# Designing a minibinder for a FkbM domain protein

The target is a methyltransferase FkbM domain-containing protein from Roseobacteraceae.

Target sequence: MKQIVDVGMCEGNDTDFYLKKGFKVLSIEALPSNADQARKRFKKELKSGQLEIMQAAATETAGEDVTLWVNPHNPGGNMVLPQEVAEKRGESITVKSTNWQDIVSKVGEVYYCKIDIERQEIPFLRSFTVETRPKYISAECYFFEIVEYLHHQLGYTKFKFVNQTILFNFKAPNPALEGNYVENHVFQHASGFFGKEVPGPKWCDFDEIREVWETINHIKTYETVMWPGNFFDIHATT

Starting binder: KGFDDLTEEELEEVVDRLRKIYQIKKDSGLSQEEIEKKASIVLLYTLPKGMYMTEEEAENLVKEVVEELEKEQ

Predicted starting complex, target first:
């Protein structure tokens, strides 16, 4: 059974999908209340050992106390911030950090890792190595720097963007290309399909995906209609 | 909403986006063949909310529109 790591589990909607696909899942969630609710939601999968939940903030260095600003309006919008900044923003809590070395030490080889951790993507990626990187990885892509890091530092060579505004237009392939076929799954606050099932055009090389990014951003300077810049997930593989 | 179900207004919106993609790539010095090859990928990422196209539909539309735009040059 292949291993998925869900970093930034939040409500657990992506975790739920990965479990239905038949994968082992380690889910990382920094906010204790989100983690507690997820433990209630997934009691069966925790008991069977298909799911494990780690309450921690994913960043570069493991085992440190970090400050998590608690977003009063969005349970998925919590951020690790410097203590002074977090305290000025509002309520904050202290949580322990984890990193990729801790994760791999716990679960071994990882097939797919989803990263959605509100501005800690690059620090967390710094804990990856070419030797321990997952076969497939995804991250919310606010800046092309994430794609550059995946390519130049971690050696990924094939890329796709997934536009979140059209995610619900895609149907799961049947027969499934990853794990079990899951019919009519409703994606809500989720990254969705992964691995061989990532929808959209063919996998691009680095130069091609850069051209896609640059063209999309150039269009935004001419358009009065909002383009979903914050809705692109980058998926990478070799 | 699939490509075959688009209204005339919705199809015009898609074509207008494609014209912008074309102009950007033309201004960058790409040949017609290069534009046709690359534009369908960008179009698929930039569809209006709730719209869907297959890769083949996008490639066919791109080829048709780019051929027309090249004749206007």
């Amino acid at each position: 059974m292949k291993q998925i790591v869900d970093v930034g589990m939040c409500e657990g909607n992506d975790t739920d999908f990965y479990l239905k696909k038949g994968f082992k899942v380690l889910s990382i969630e920094a906010l204790p209340s989100n983690a507690d609710q997820a433990r209630k939601r997934f009691k069966k999968e925790l008991k069977s050992g298909q799911l494990e939940i780690m309450q921690a903030a994913a960043t570069e260095t493991a085992g440190e106390d970090v400050t998590l600003w608690v977003n009063p309006h969005n349970p998925g919008g919590n951020m690790v911030l410097p203590q002074e900044v977090a305290e000025k923003r509002g309520e904050s809590i202290t949580v322990k950090s984890t990193n990729w070395q801790d994760i791999v030490s716990k679960v071994g080889e990882v097939y797919y890792c989803k990263i959605d951790i509100e501005r800690q993507e690059i620090p967390f990626l710094r804990s990856f190595t070419v030797e321990t990187r997952p076969k497939y990885i995804s991250a919310e892509c606010y800046f092309f720097e994430i794609v550059e890091y995946l390519h130049h530092q971690l050696g990924y060579t094939k890329f796709k963007f997934v536009n979140q505004t059209i995610l619900f237009n895609f149907k799961a392939p049947n027969p499934a290309l990853e794990g079990n076929y899951v019919e009519n799954h409703v994606f809500q606050h989720a990254s969705g399909f992964f691995g061989k099932e990532v929808p959209g055009p063919k996998w691009c090389d680095f130069d091609e995906i850069r051209e896609v990014w640059e063209t999309i951003n150039h269009i935004k300077t001419y358009e009065t209609v909002m383009w979903p810049g914050n809705f692109f997930d980058i998926h990478a593989t070799t | 909403k699939g490509f075959d179900d688009l209204t005339e207004e919705e199809l015009e919106e898609v074509v207008d986006r494609l014209r912008k993609i074309y102009q950007i790539k033309k201004d960058s010095g790409l040949s017609q063949e290069e534009i046709e090859k690359k534009a369908s990928i960008v179009l698929l990422y930039t569809l209006p909310k709730g719209m869907y196209m297959t890769e083949e539909e996008a490639e066919n539309l791109v080829k048709e529109v780019v051929e027309e735009l090249e004749k206007e040059q």

Every structure and binding effect here is a computed prediction, not a measurement.

## Round 1

What does K1R do in the binder's N-terminal loop?

Result: It scores about level with the reference (the best design so far, here the starting binder) and is dropped. Lys1 only grazes target Asn169, and Arg1 finds no lasting partner, although the pose shifts.

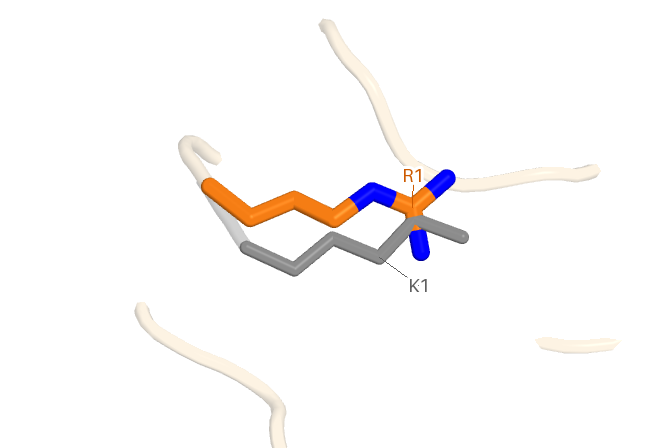
K1R, with the old binder overlaid on the new pose, the old side chain gray and the new orange; target residues, blue elsewhere, are too distant to appear. These views use one predicted model apiece and draw its polar contacts as dashes; the text follows the consensus of the predictions, so the two can differ.

## Round 2

How does S28E, in binder helix 1, fare?

Result: Predicted binding is essentially unchanged, so Ser28 stays. The serine has no consistent target contact, and Glu28 lands near target Glu211, whose like charge makes it an unsuitable partner.

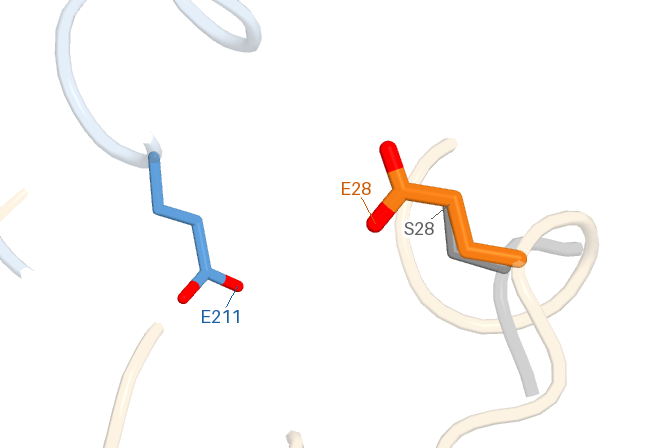
S28E beside target Glu211.

## Round 3

What follows from S40K in binder helix 2?

Result: The variant ties with the reference by the score and is set aside. Neither side chain engages the target. The pose shifts, and binder Lys37 replaces Lys25 in a salt bridge with target Glu211, possibly an even trade.

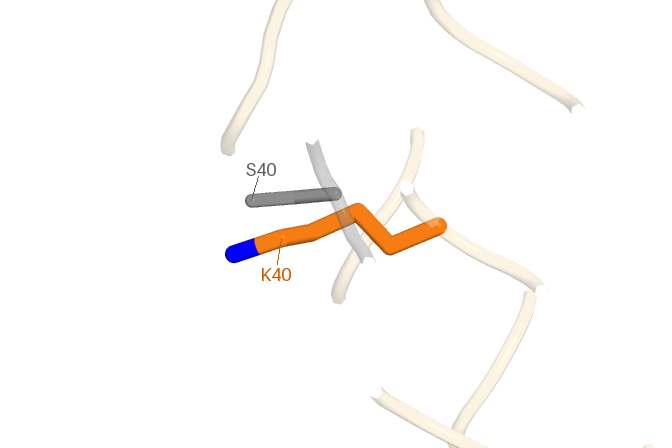
S40K, with no target residue close enough to draw.

## Round 4

What happens when Y45T removes a ring from binder helix 2?

Result: The complex is predicted to be about as stable, and Tyr45 stays. The tyrosine hydrogen-bonds to the target's Phe161 backbone and nestles against Phe161, Pro201, Val212, Ile216 and Phe232. Thr45 retains only Phe232. New packing of binder Arg17 against target Met226, and binder Lys49 against target Phe168, may compensate.

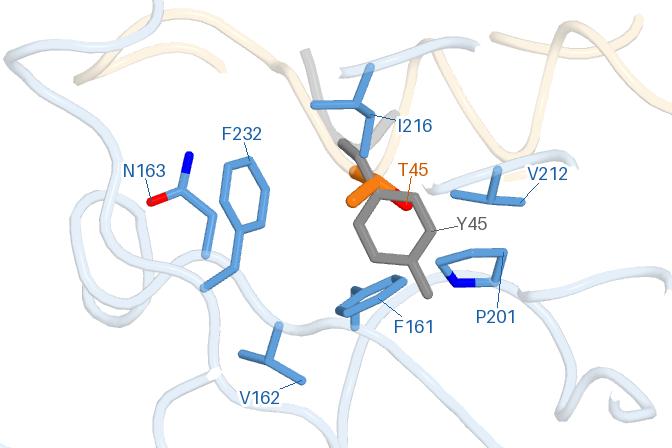
Y45T among target Phe161, Pro201, Val212, Ile216 and Phe232.

## Round 5

How does Y45S compare at the same position?

Result: It is inferior by the score and is discarded. Tyr45's contacts give way to a binder the model cannot place reliably. Serine lacks threonine's methyl group, suggesting that this hydrophobic patch needs some nonpolar bulk.

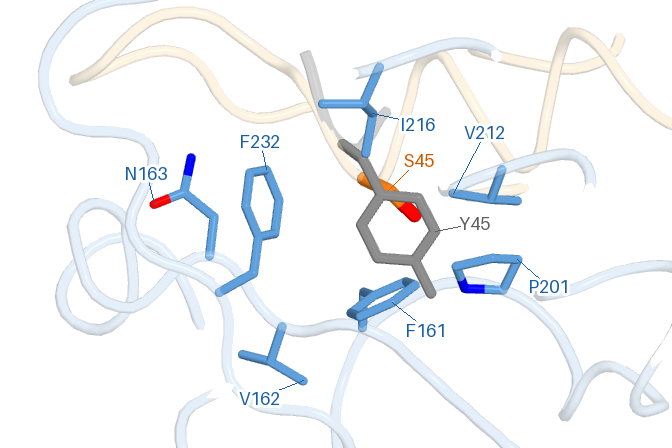
Y45S among target Phe161, Pro201, Val212, Ile216 and Phe232.

## Round 6

What do F3V, in the binder's N-terminal loop, and E59K, in helix 4, do together?

Result: Expected binding is much the same, and neither is kept. Neither position holds a target contact before or after. As the pose shifts, binder Ile24 exchanges target His218 for Tyr222.

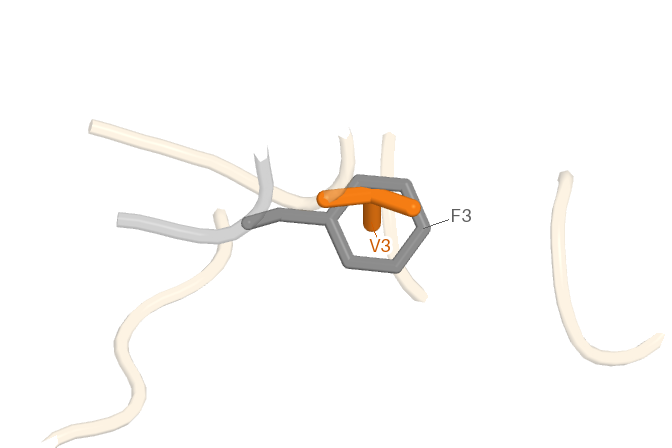
F3V, with the old binder overlaid and no target residue nearby.

## Round 7

What does the charge reversal K49E do in binder helix 3?

Result: It is predicted to stabilize the complex and joins the reference. Lys49 merely brushes target Thr165, whereas Glu49 rests against target Asn169 and hydrogen-bonds to it. A carboxylate suits an amide partner, which may explain the gain, though the pose also shifts.

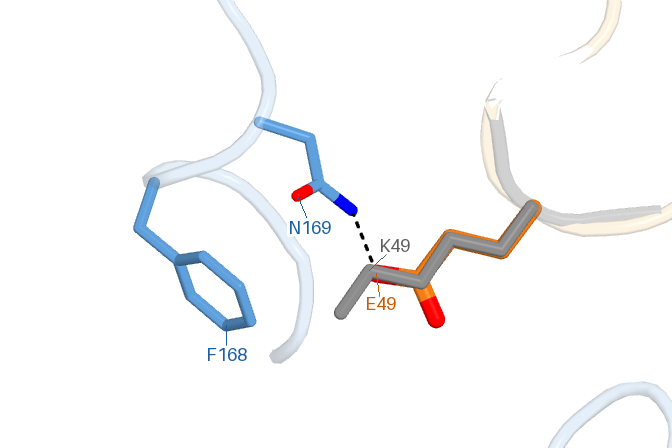
K49E near target Phe168 and Asn169, with the old binder overlaid.

## Round 8

How does a different ring, Y45H, fare in binder helix 2?

Result: This variant is expected to be a much weaker binder and is rejected. Tyr45 lies against target Phe161, Pro201 and Val212, while histidine yields no dependable pose. Its polar ring may suit this patch less than tyrosine's ring or threonine's methyl, although threonine was tested in an earlier reference.

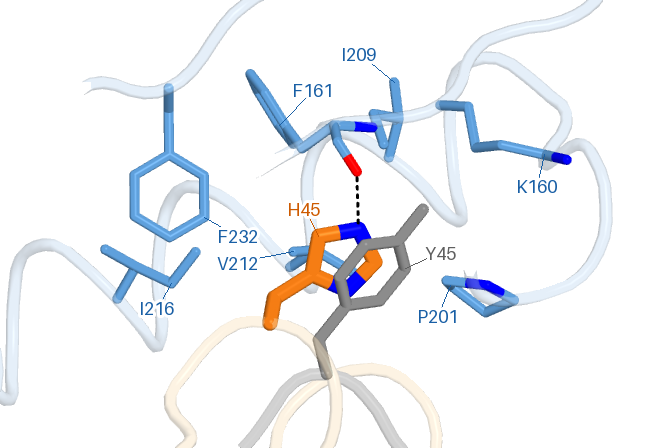
Y45H with target residues including Phe161, Pro201 and Val212.

## Round 9

What is the effect of I41T in binder helix 2?

Result: The mutation is predicted to destabilize the complex, so Ile41 stays. Isoleucine touches target Lys202, Cys204 and Val212, but threonine reaches only Pro201. The smaller, more polar residue probably covers this surface less well. Binder Glu55 also trades its salt bridge with target Lys202 for a backbone hydrogen bond.

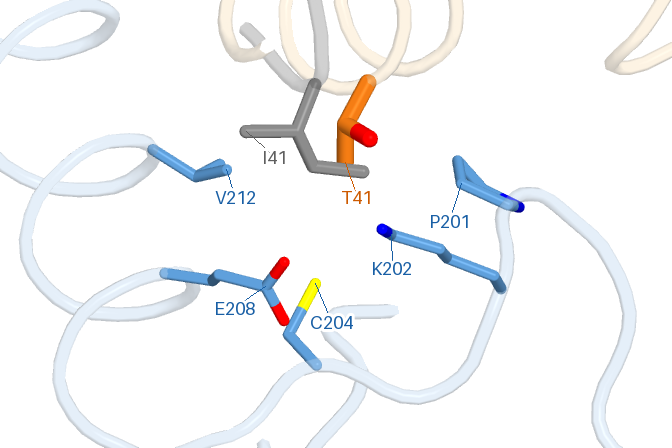
I41T with target Pro201, Lys202, Cys204, Glu208 and Val212.

## Round 10

What comes of pairing K25Q in binder helix 1 with V42Q in helix 2?

Result: By the model, this design is far less likely to bind, and both mutations are dropped. Binder Lys25 forms a salt bridge with target Glu211 and a hydrogen bond with Thr215, while binder Val42 sits against target Glu211, Val212 and Thr215. The variant's pose is uncertain, and either mutation could be responsible.

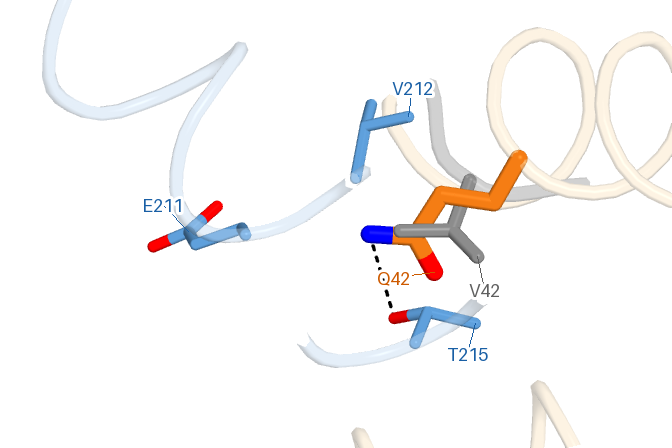
V42Q with target Glu211, Val212 and Thr215.

## Round 11

How does I24N, in binder helix 1, affect the complex?

Result: A large destabilization is predicted, and Ile24 is retained. Isoleucine presses against target His218 and Ile219, whereas asparagine leaves the binder without a reliable placement. A polar amide is presumably a poor substitute for that hydrophobic packing.

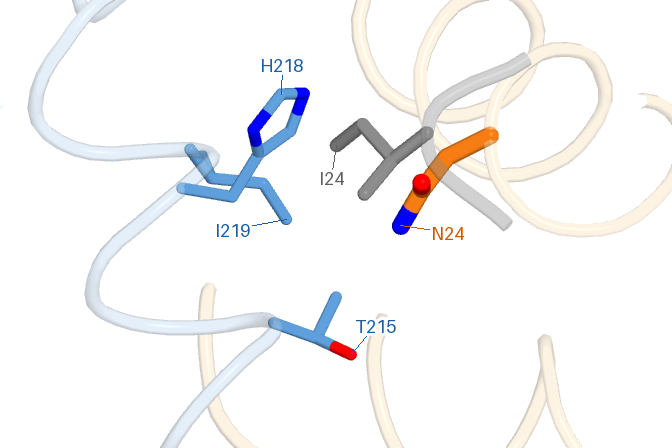
I24N with target Thr215, His218 and Ile219.

## Round 12

What happens when K25F puts an aromatic ring in binder helix 1?

Result: The design is expected to be a stronger binder and becomes the reference. Lys25's polar links to target Glu211 and Thr215 give way to Phe25 packing against target His218 and Ile219. In the shifted pose, binder Lys37 takes over the Glu211 salt bridge, though binder Lys20 loses its bridge to target Glu223. The added nonpolar contact plausibly outweighs the losses.

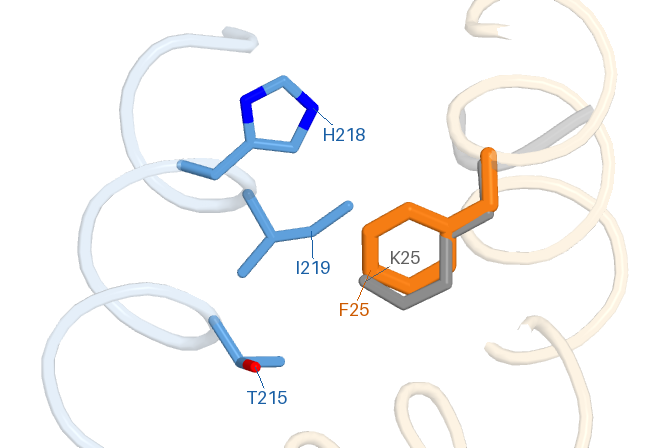
K25F with target Thr215, His218 and Ile219, with the old binder overlaid.

## Round 13

What does E49Y do in binder helix 3?

Result: The score hardly moves, and Glu49 stays. In the current reference, Glu49 leans on target Phe168, while Tyr49 leans on target Asn169. One packing contact appears to substitute for another.

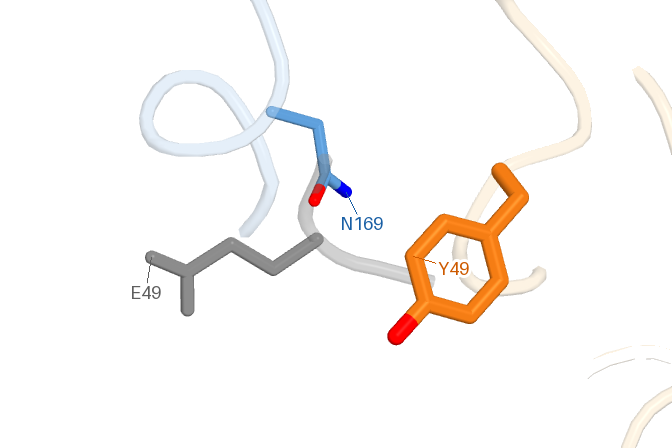
E49Y beside target Asn169, with the old binder overlaid.

## Round 14

How does S28E fare in helix 1 of the present reference?

Result: It is superior by the score and is carried forward. Ser28 only skims target His218 and Tyr222, but the longer Glu28 hydrogen-bonds to both and packs against His218. In round 2, this mutation faced target Glu211 and gained nothing. The intervening pose shifts probably bring suitable partners within reach.

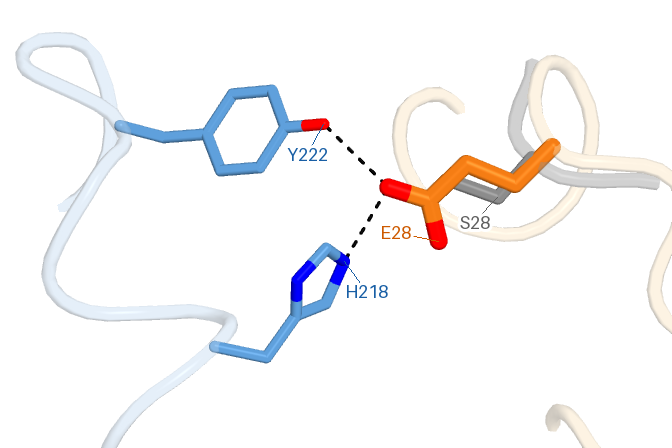
S28E with target His218 and Tyr222.

## Round 15

What follows from K20T in binder helix 1?

Result: Predicted stability is about equal, so Lys20 remains. Lysine scarcely meets target Thr224. Thr20 settles against target Val225, but binder Ile21 loses that same partner, so the changes may cancel.

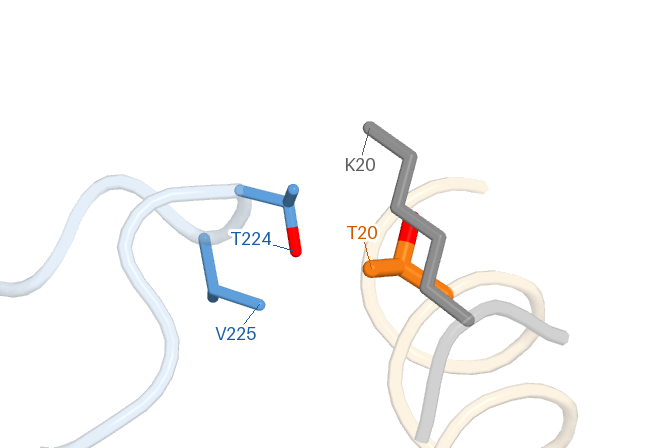
K20T with target Thr224 and Val225.

## Round 16

What do F25Y in binder helix 1 and M51S in helix 3 do together?

Result: The model rates this design more likely to bind, and both mutations enter the reference. Tyr25 keeps Phe25's contact with target Ile219. Met51 offers only a backbone hydrogen bond to target Asn169, whereas Ser51 hydrogen-bonds to Asn169 and fits against target Ile166, Asn169 and Phe170. The small serine may allow a closer approach, but neither mutation is tested alone.

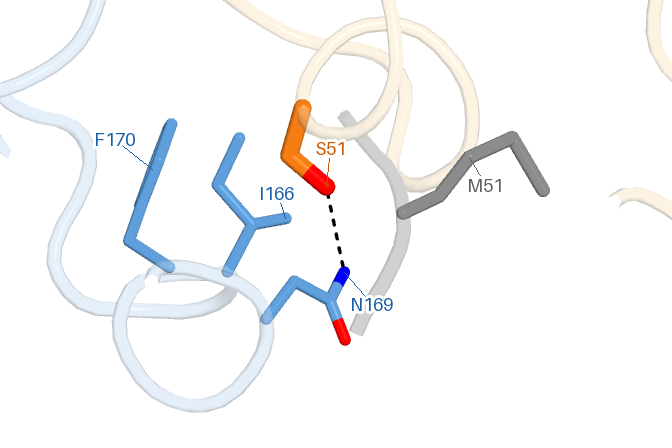
M51S with target Ile166, Asn169 and Phe170, with the old binder overlaid.

## The best design

The round 16 design, carrying K25Y, S28E, K49E and M51S, is the overall best and is far superior to the start by the score.

Final binder: KGFDDLTEEELEEVVDRLRKIYQIYKDEGLSQEEIEKKASIVLLYTLPEGSYMTEEEAENLVKEVVEELEKEQ

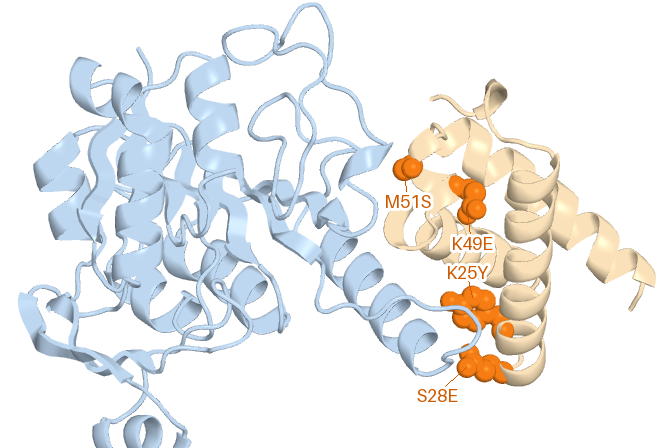
The final complex, with the target pale blue, the binder pale orange and side chains that differ from the start as orange spheres.

## What this target wants

The predictions favor hydrophobic side chains along the target helix spanning Val212 to Ile219: binder Ile24, an aromatic residue at 25, and Ile41. Binder Tyr45 covers the neighboring patch around target Phe161 and Pro201, where threonine is tolerated in the starting design.

Around this core, they favor binder Glu28 when it can reach target His218 and Tyr222. Near the target's Asn169 loop, glutamate is preferred to lysine at binder position 49, with tyrosine comparable to glutamate. Binder Ser51 is favored together with Tyr25.

The models argue against asparagine at binder position 24, threonine at 41, serine or histidine at 45, and paired glutamines at 25 and 42.